# Designing a minibinder for an Acidobacteriota metallo-beta-lactamase domain

The target is a metallo-beta-lactamase domain-containing protein from an Acidobacteriota bacterium.

Target sequence: MKTPHTAESHAIHIRDGDATLVYTADTGFDESLATLANRVDLFILECSFVKDKPAQKHLELSEAIHLIRKAKAKRAMLTHFYPEWDDVDVEEELAKFSPMCEVIEATDGLSIVV

Starting binder sequence: QRLEVEVYRKDPNPERFQVKQESPDTVTVRTYPSDRPDRLTIITVVRDPETGTHTVTLTPEEVPR

In silico complex, binder last:
């Protein structure tokens, strides 16, 4: 009983032996993403909105941090910043949540060793 | 040895996710957000077979509308 039909959730899991990463792509909030990403070396998440997202689609910062924390990811990277972020300091907003692992703002050509 | 890829999603629309194993050491993921289909995002994961390190690149690509 009771499988809430949440908004669409999408993730891609890539593995090479013990090295793992998960990338959420065009997703809404879904607790099962944290289960999929349990203890991954890199958890890449869209973070389209700062807060008060206008729909169930996509993630806002509090939701992304929740998933990262629940997954116990070793590192995380946030992507897909929508225009609501244009006048917001990403580092300052992240600091408000006291994340337990490194959370990286994605940039073009960023290189991550996994 | 090769990178292993699994796709988890609750929406079976394959047009929004195109995963390609370019080689045993390279996987690309092309995604088109459903509410912004003009915004293609490419994640490329490249494994260095001598060191075992991985380079992950996020590259936006302009898509004609």
């Amino acid at each position: 009983m009771k499988t809430p039909h949440t908004a669409e959730s999408h993730a891609i899991h890539i593995r090479d032996g013990d090295a793992t990463l998960v990338y959420t792509a065009d997703t809404g909030f879904d607790e099962s993403l944290a289960t999929l990403a349990n203890r991954v070396d890199l958890f890449i998440l869209e973070c389209s909105f700062v807060k008060d997202k206008p729909a169930q689609k996509h993630l806002e910062l509090s939701e992304a941090i929740h998933l990262i924390r629940k997954a116990k990811a070793k590192r995380a990277m946030l992507t897909h910043f929508y225009p609501e972020w244009d006048d917001v300091d990403v580092e300052e907003e992240l600091a408000k949540f006291s994340p337990m692992c490194e959370v990286i703002e994605a940039t073009d050509g960023l290189s991550i060793v996994v | 040895q090769r990178l292993e890829v699994e796709v988890y999603r609750k929406d079976p629309n394959p047009e929004r996710f195109q995963v390609k194993q370019e080689s045993p050491d390279t996987v690309t993921v092309r995604t088109y957000p459903s509410d912004r289909p003009d915004r293609l995002t490419i994640i490329t994961v490249v494994r260095d077979p001598e060191t075992g390190t991985h380079t992950v690149t996020l590259t936006p690509e302009e898509v004609p509308r």

The structures and outcomes described here are a model's unverified predictions, not measurements.

1. The starting binder is the first parent, meaning the best design so far. Its loop residue L3 lies against the target's I14 and D16, while its strand residues V7 and P60 touch the target's I12 and D108, respectively. What are L3E, V7T and P60A together likely to do to binding? Likely diminish it, so the parent stays. T7 still touches I12, and A60 makes a backbone hydrogen bond to D108, but E3 loses I14 and puts a negative charge beside D16. That trade of hydrophobic contact for repulsion is a plausible cause, though the substitutions are not tested separately.

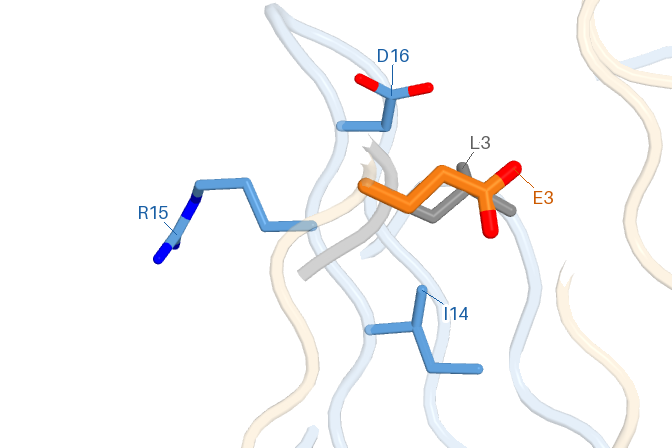
L3E beside the target's I14, R15 and D16, with the old side chain in gray, the new one in orange and target residues in blue. The close-ups each come from a single predicted structure, whose polar contacts are dashed; a bond that most other predictions lack is treated as absent in the text.

2. The binder's R9 rests against the target's H10, and its loop residue R16 forms salt bridges with the target's E8 and D26 while sitting near the positive K57. True or false: the R9K, R16I design would outperform the parent. False, the two are predicted to roughly tie, and the parent is kept. K9 still meets H10, while I16 has no lasting contact. Losing the salt bridges may be offset by escaping K57, or these charge pairs may simply be worth little.

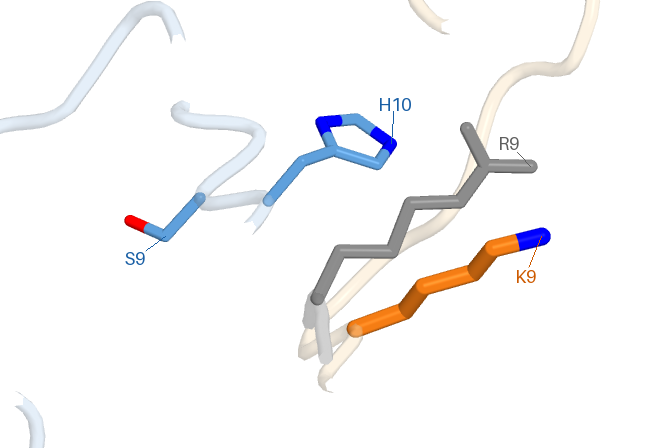
R9K with the target's S9 and H10.

3. R9H changes only the binder's strand residue that leans on the target's H10. What does it do to the predicted strength of the complex? Nothing notable, and it is not adopted. H9 touches H10 just as arginine and lysine do, suggesting that this contact needs no particular one of these side chains.

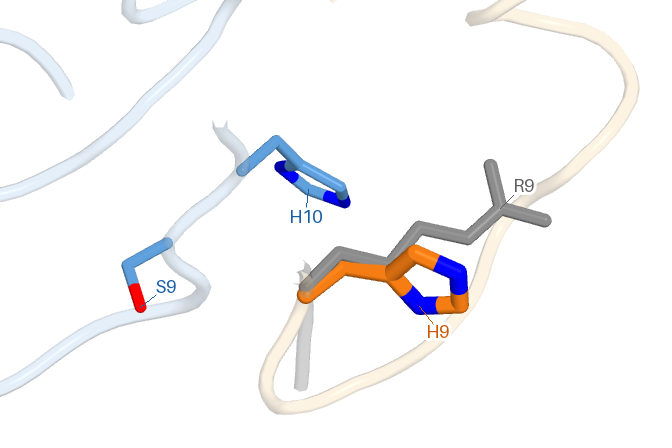
R9H with the target's S9 and H10.

4. The binder's loop residue D35 hydrogen-bonds to the target's H58 and Y82, and its strand residue H54 to the target's D16. Up, down or flat: where does predicted binding go with D35E and H54R? Up, and this design becomes the parent. E35 repeats the aspartate's contacts. R54 forms a salt bridge with D16, touches the target's A19 and pairs backbone to backbone with the target's terminal V114, which the binder's V56 now touches too. A long, positive side chain suits the acidic D16, so H54R seems the likelier contributor, though it is not tested alone.

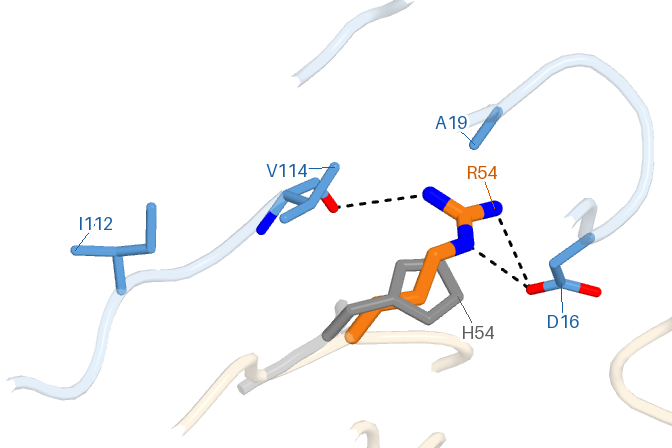
H54R with the target's D16, A19, I112 and V114.

5. Further along the same binder strand, P60 sits against the target's D108. What is P60Q likely to do to binding? Likely enhance it, and the substitution is carried forward. Q60 keeps the contact and adds a backbone hydrogen bond to D108, while the binder's T57 meets the target's S111. Proline lacks a backbone NH, so replacing it probably helps the strand bond to the target. Alanine makes that bond too in design 1, where the accompanying substitutions may hide a benefit, or glutamine's longer side chain may also matter.

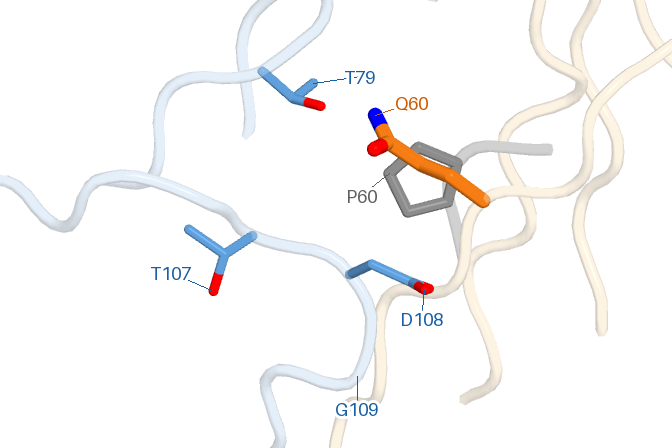
P60Q with the target's T79, T107, D108 and G109.

6. In the binder's opening loop, R2 only grazes the target's R15 and D16. True or false: the R2N design would bind better than the parent. False, the model puts them about level, so R2 stays. N2 makes no persistent contact, and there was probably little here to lose.

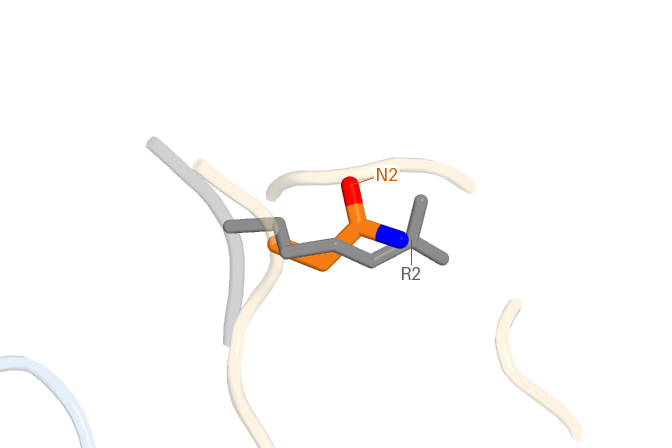
R2N, with no target residue close enough to be drawn.

7. The binder's E6 pairs its backbone with the target's H13, and its V19, on the next strand, touches the target's I12. What do E6T and V19L do to the modelled strength of the complex? Nothing notable, and neither is kept. T6 preserves the pairing, and L19 still covers I12. This makes sense if position 6 works mainly through its backbone and position 19 accepts either hydrophobic side chain.

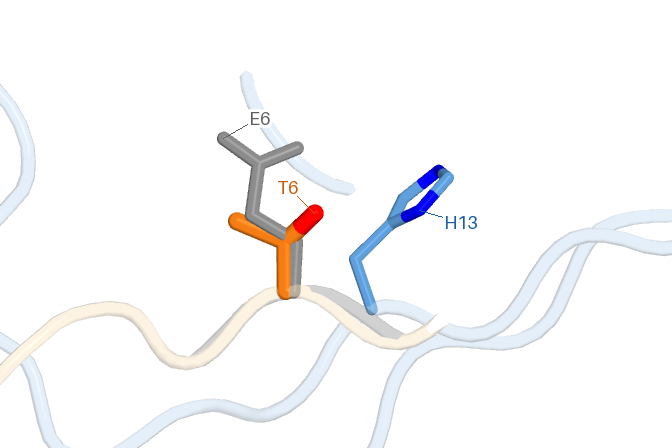
E6T with the target's H13.

8. Among the binder's strand residues, T31 hydrogen-bonds to the target's Y23, P37 has no regular target partner, and R47 forms a salt bridge with the target's D16. Do T31E, P37Y and R47T send predicted binding up, down or leave it flat? Up, and all three pass into the new parent. E31 lies against the target's A25 and hydrogen-bonds to the backbone of its D26, despite their like charges. Y37 finds no partner. T47 only brushes D16, which gains a salt bridge from the binder's R2, and the binder's Y8 gains a hydrogen bond to the target's D30. These new bonds may outweigh the losses, but no single substitution can be credited.

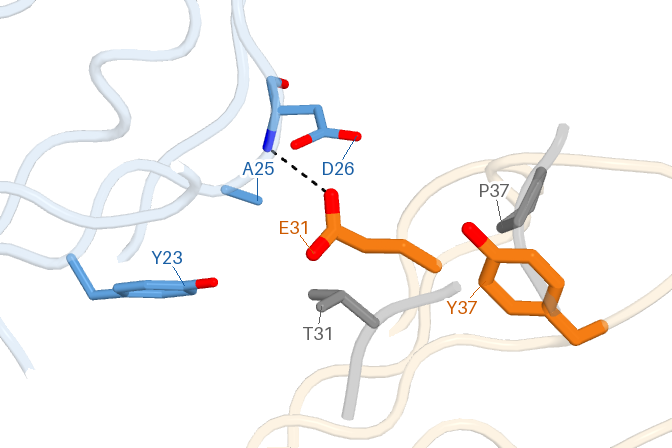
T31E and P37Y with the target's Y23, A25 and D26, the old binder laid onto the new pose.

9. The binder's strand residue T44 makes no sustained contact with the target. What is T44S likely to do to binding? Likely diminish it, so threonine stays. S44 does not engage the target either, and the contacts offer no direct explanation, although the binder's Y8 loses its hold on the target's D30 and L33. Threonine's branched side chain favors strands more than serine's does, so it may steady the binder's sheet.

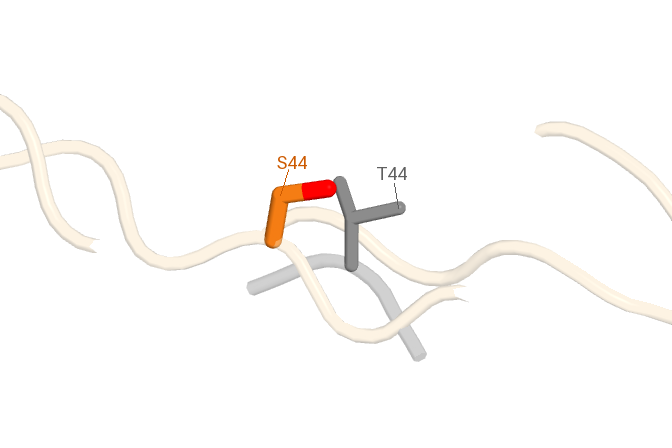
T44S, with no target residue close enough to be drawn.

10. The binder's loop residue F17 nestles against the target's H10, A11, I12 and A25. Its strand residue L58 touches the target's Y23 and I44 and pairs with the backbone of G109 and L110. True or false: the F17Y, L58M design would outperform the parent. False, a near tie is expected, and the parent stands. Y17 hydrogen-bonds to A11's backbone but loses I12. M58 reaches the target's M77 and T79 but loses the L110 pairing. Both keep the general character of the old side chains, and their gains and losses may cancel.

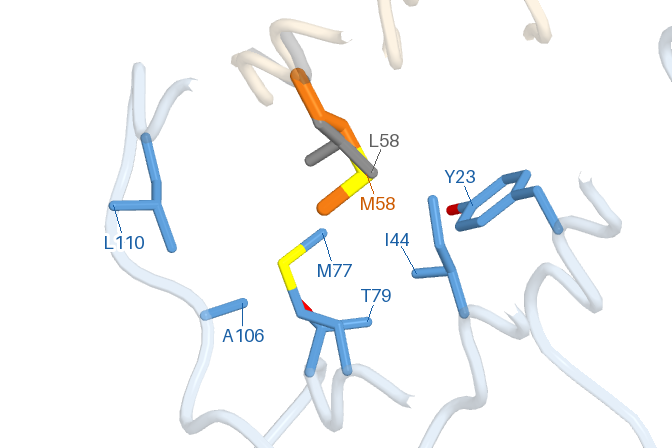
L58M with the target's Y23, I44, M77, T79, A106 and L110.

11. In the current parent, the binder's loop residues S34, E35 and R36 no longer hold on to the target. What do S34D, E35D and R36K do to the predicted strength of the complex? Nothing notable, so they are dropped. None of the replacements settles on the target, which probably explains the tolerance. Restoring D35 without apparent cost also fits the idea that H54R drives the gain in design 4.

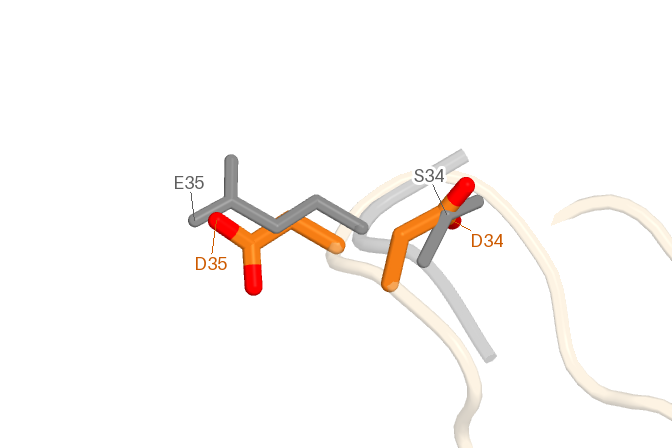
S34D and E35D, with no target residue close enough to be drawn.

12. On the binder's strands, I43 covers the target's I14 and Y23, and V45 touches the target's D16. The binder's Q60 now hydrogen-bonds to the target's Y23 and H80 as well as D108. Up, down or flat: how do I43V, V45I and Q60R affect predicted binding? Down, by a large margin, and the parent remains. The shorter V43 loses I14, as do the binder's L3 and V27, although I45 reaches it. R60 keeps the backbone bond to D108 and touches H80, but the hydrogen bonds to Y23 and H80 disappear. Poorer hydrophobic fit and the loss of glutamine's bonds could both contribute, and their shares cannot be separated.

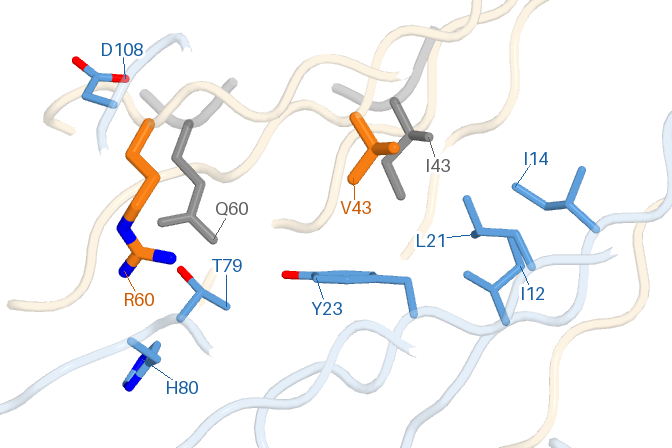
Q60R and I43V with the target's I12, I14, L21, Y23, T79, H80 and D108.

13. The binder's strand residue I42 has no consistent partner on the target. What is I42T likely to do to binding? Likely nothing, and I42 is retained. T42 also stays clear of the target. Threonine is branched like isoleucine, which may preserve the strand in a way that serine at position 44 does not.

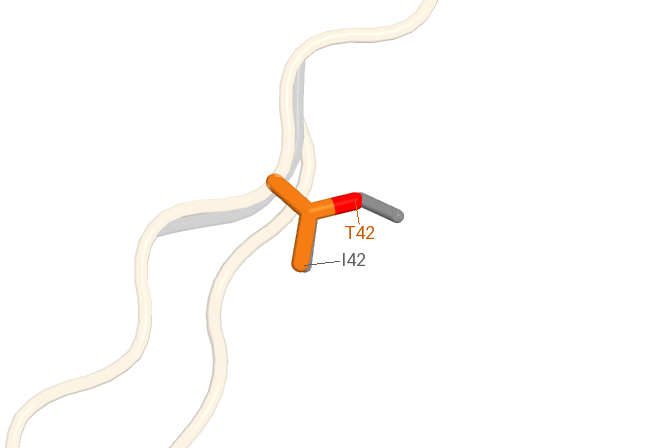
I42T, with no target residue close enough to be drawn.

14. The binder's R2 now forms a salt bridge with the target's D16, while its loop residue D11 hydrogen-bonds to the target's H10 and sits by the like-charged E8. True or false: the R2Y, D11E design would beat the parent. False, they are predicted to bind about equally, so the parent stays. Y2 lets go of the target, and E11 keeps only its contact with E8. As with R2N, the arginine seems dispensable, perhaps because the binder's R54 already pairs with D16.

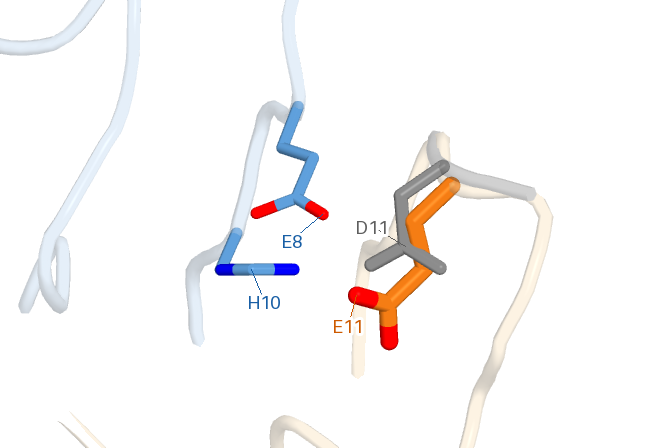
D11E with the target's E8 and H10.

15. E62, near the end of the binder's last strand, makes no lasting contact with the target. What does the charge reversal E62R do to the computed strength of the complex? Nothing notable, and it is set aside. R62 finds no partner either, so charge here probably matters little.

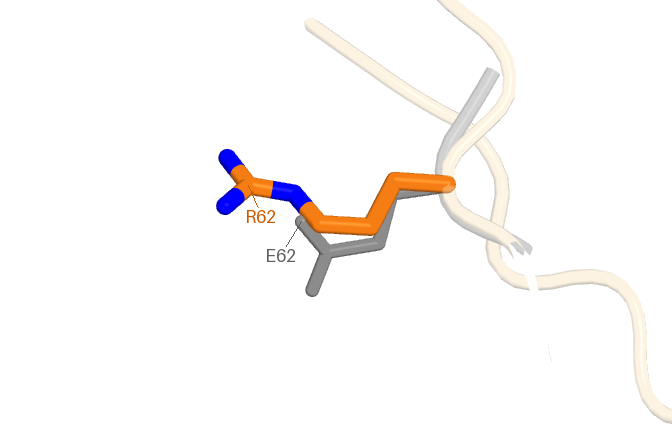
E62R, with no target residue close enough to be drawn.

16. The binder's E4 lies against the target's R15 and pairs with its backbone. On the binder's last strand, R54 forms salt bridges with the target's D16 and D18, and V56 fits against the target's L21, L42 and V114. Up, down or flat: where do E4Q, R54Q and V56A take predicted binding? Down, leaving the parent in place. All three positions keep their backbone pairing, but Q4 loses its side-chain contact, neutral Q54 cannot form salt bridges, and the small A56 no longer reaches the hydrophobic patch. Backbone pairing alone therefore seems insufficient, though the loss cannot be pinned on one substitution.

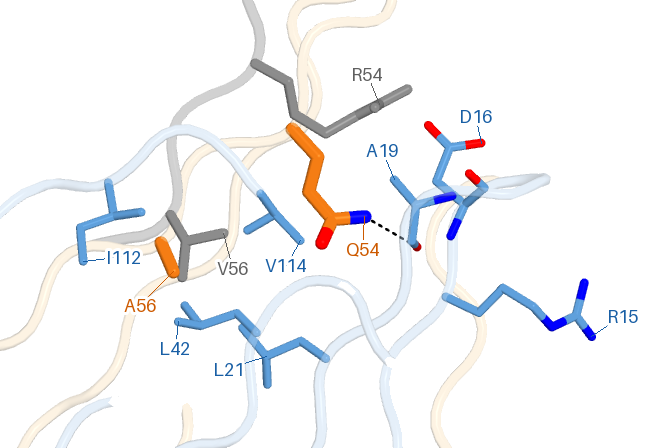
R54Q and V56A with the target's R15, D16, A19, L21, L42, I112 and V114.

The best design overall is design 8, which carries T31E, D35E, P37Y, R47T, H54R and P60Q. It is predicted to bind far better than the starting binder, and the model is confident in its interface.

Final binder sequence: QRLEVEVYRKDPNPERFQVKQESPDTVTVREYPSERYDRLTIITVVTDPETGTRTVTLTQEEVPR

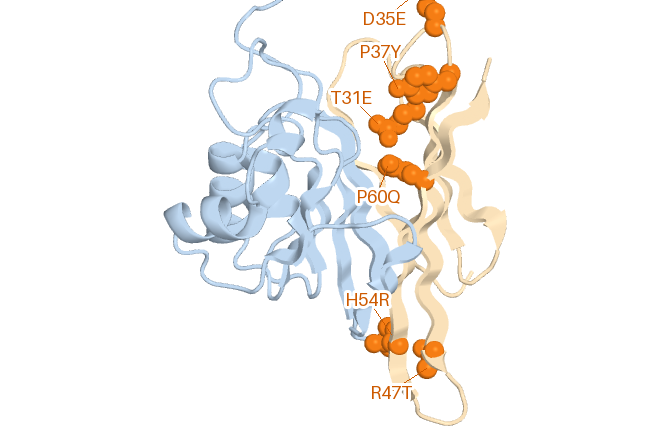
The whole final complex, with the target in pale blue, the binder in pale orange and the side chains that differ from the start as orange spheres.

The predictions favor a binder that pairs backbones with two stretches of the target: binder positions 4, 6, 8 and 10 with the target's S9 to R15, and positions 54, 56 and 58 with its G109 to V114. Between them, hydrophobic side chains cover the target's I12, I14, L21, Y23, L42 and I44. These include the binder's L3, I43 and V56, an aromatic at 17, valine or leucine at 19, and leucine or methionine at 58. The binder's Y8 adds contact with the target's L33 and L36.

Among polar residues, the predictions favor arginine at binder position 54, facing the target's acidic D16 and D18, and glutamine at 60, bonding to its Y23, H80 and D108. Glutamate at 31, reaching the target's D26 backbone, is also favored, though only as part of a group. Binder positions 2, 9, 34 to 36, 42 and 62 tolerate the substitutions tried.

The clearest things to avoid are proline at 60 and serine at 44, each predicted to be worse on its own. Combined substitutions also argue against a negative charge at 3, smaller side chains at 43 and 56, a neutral residue at 54 and arginine at 60.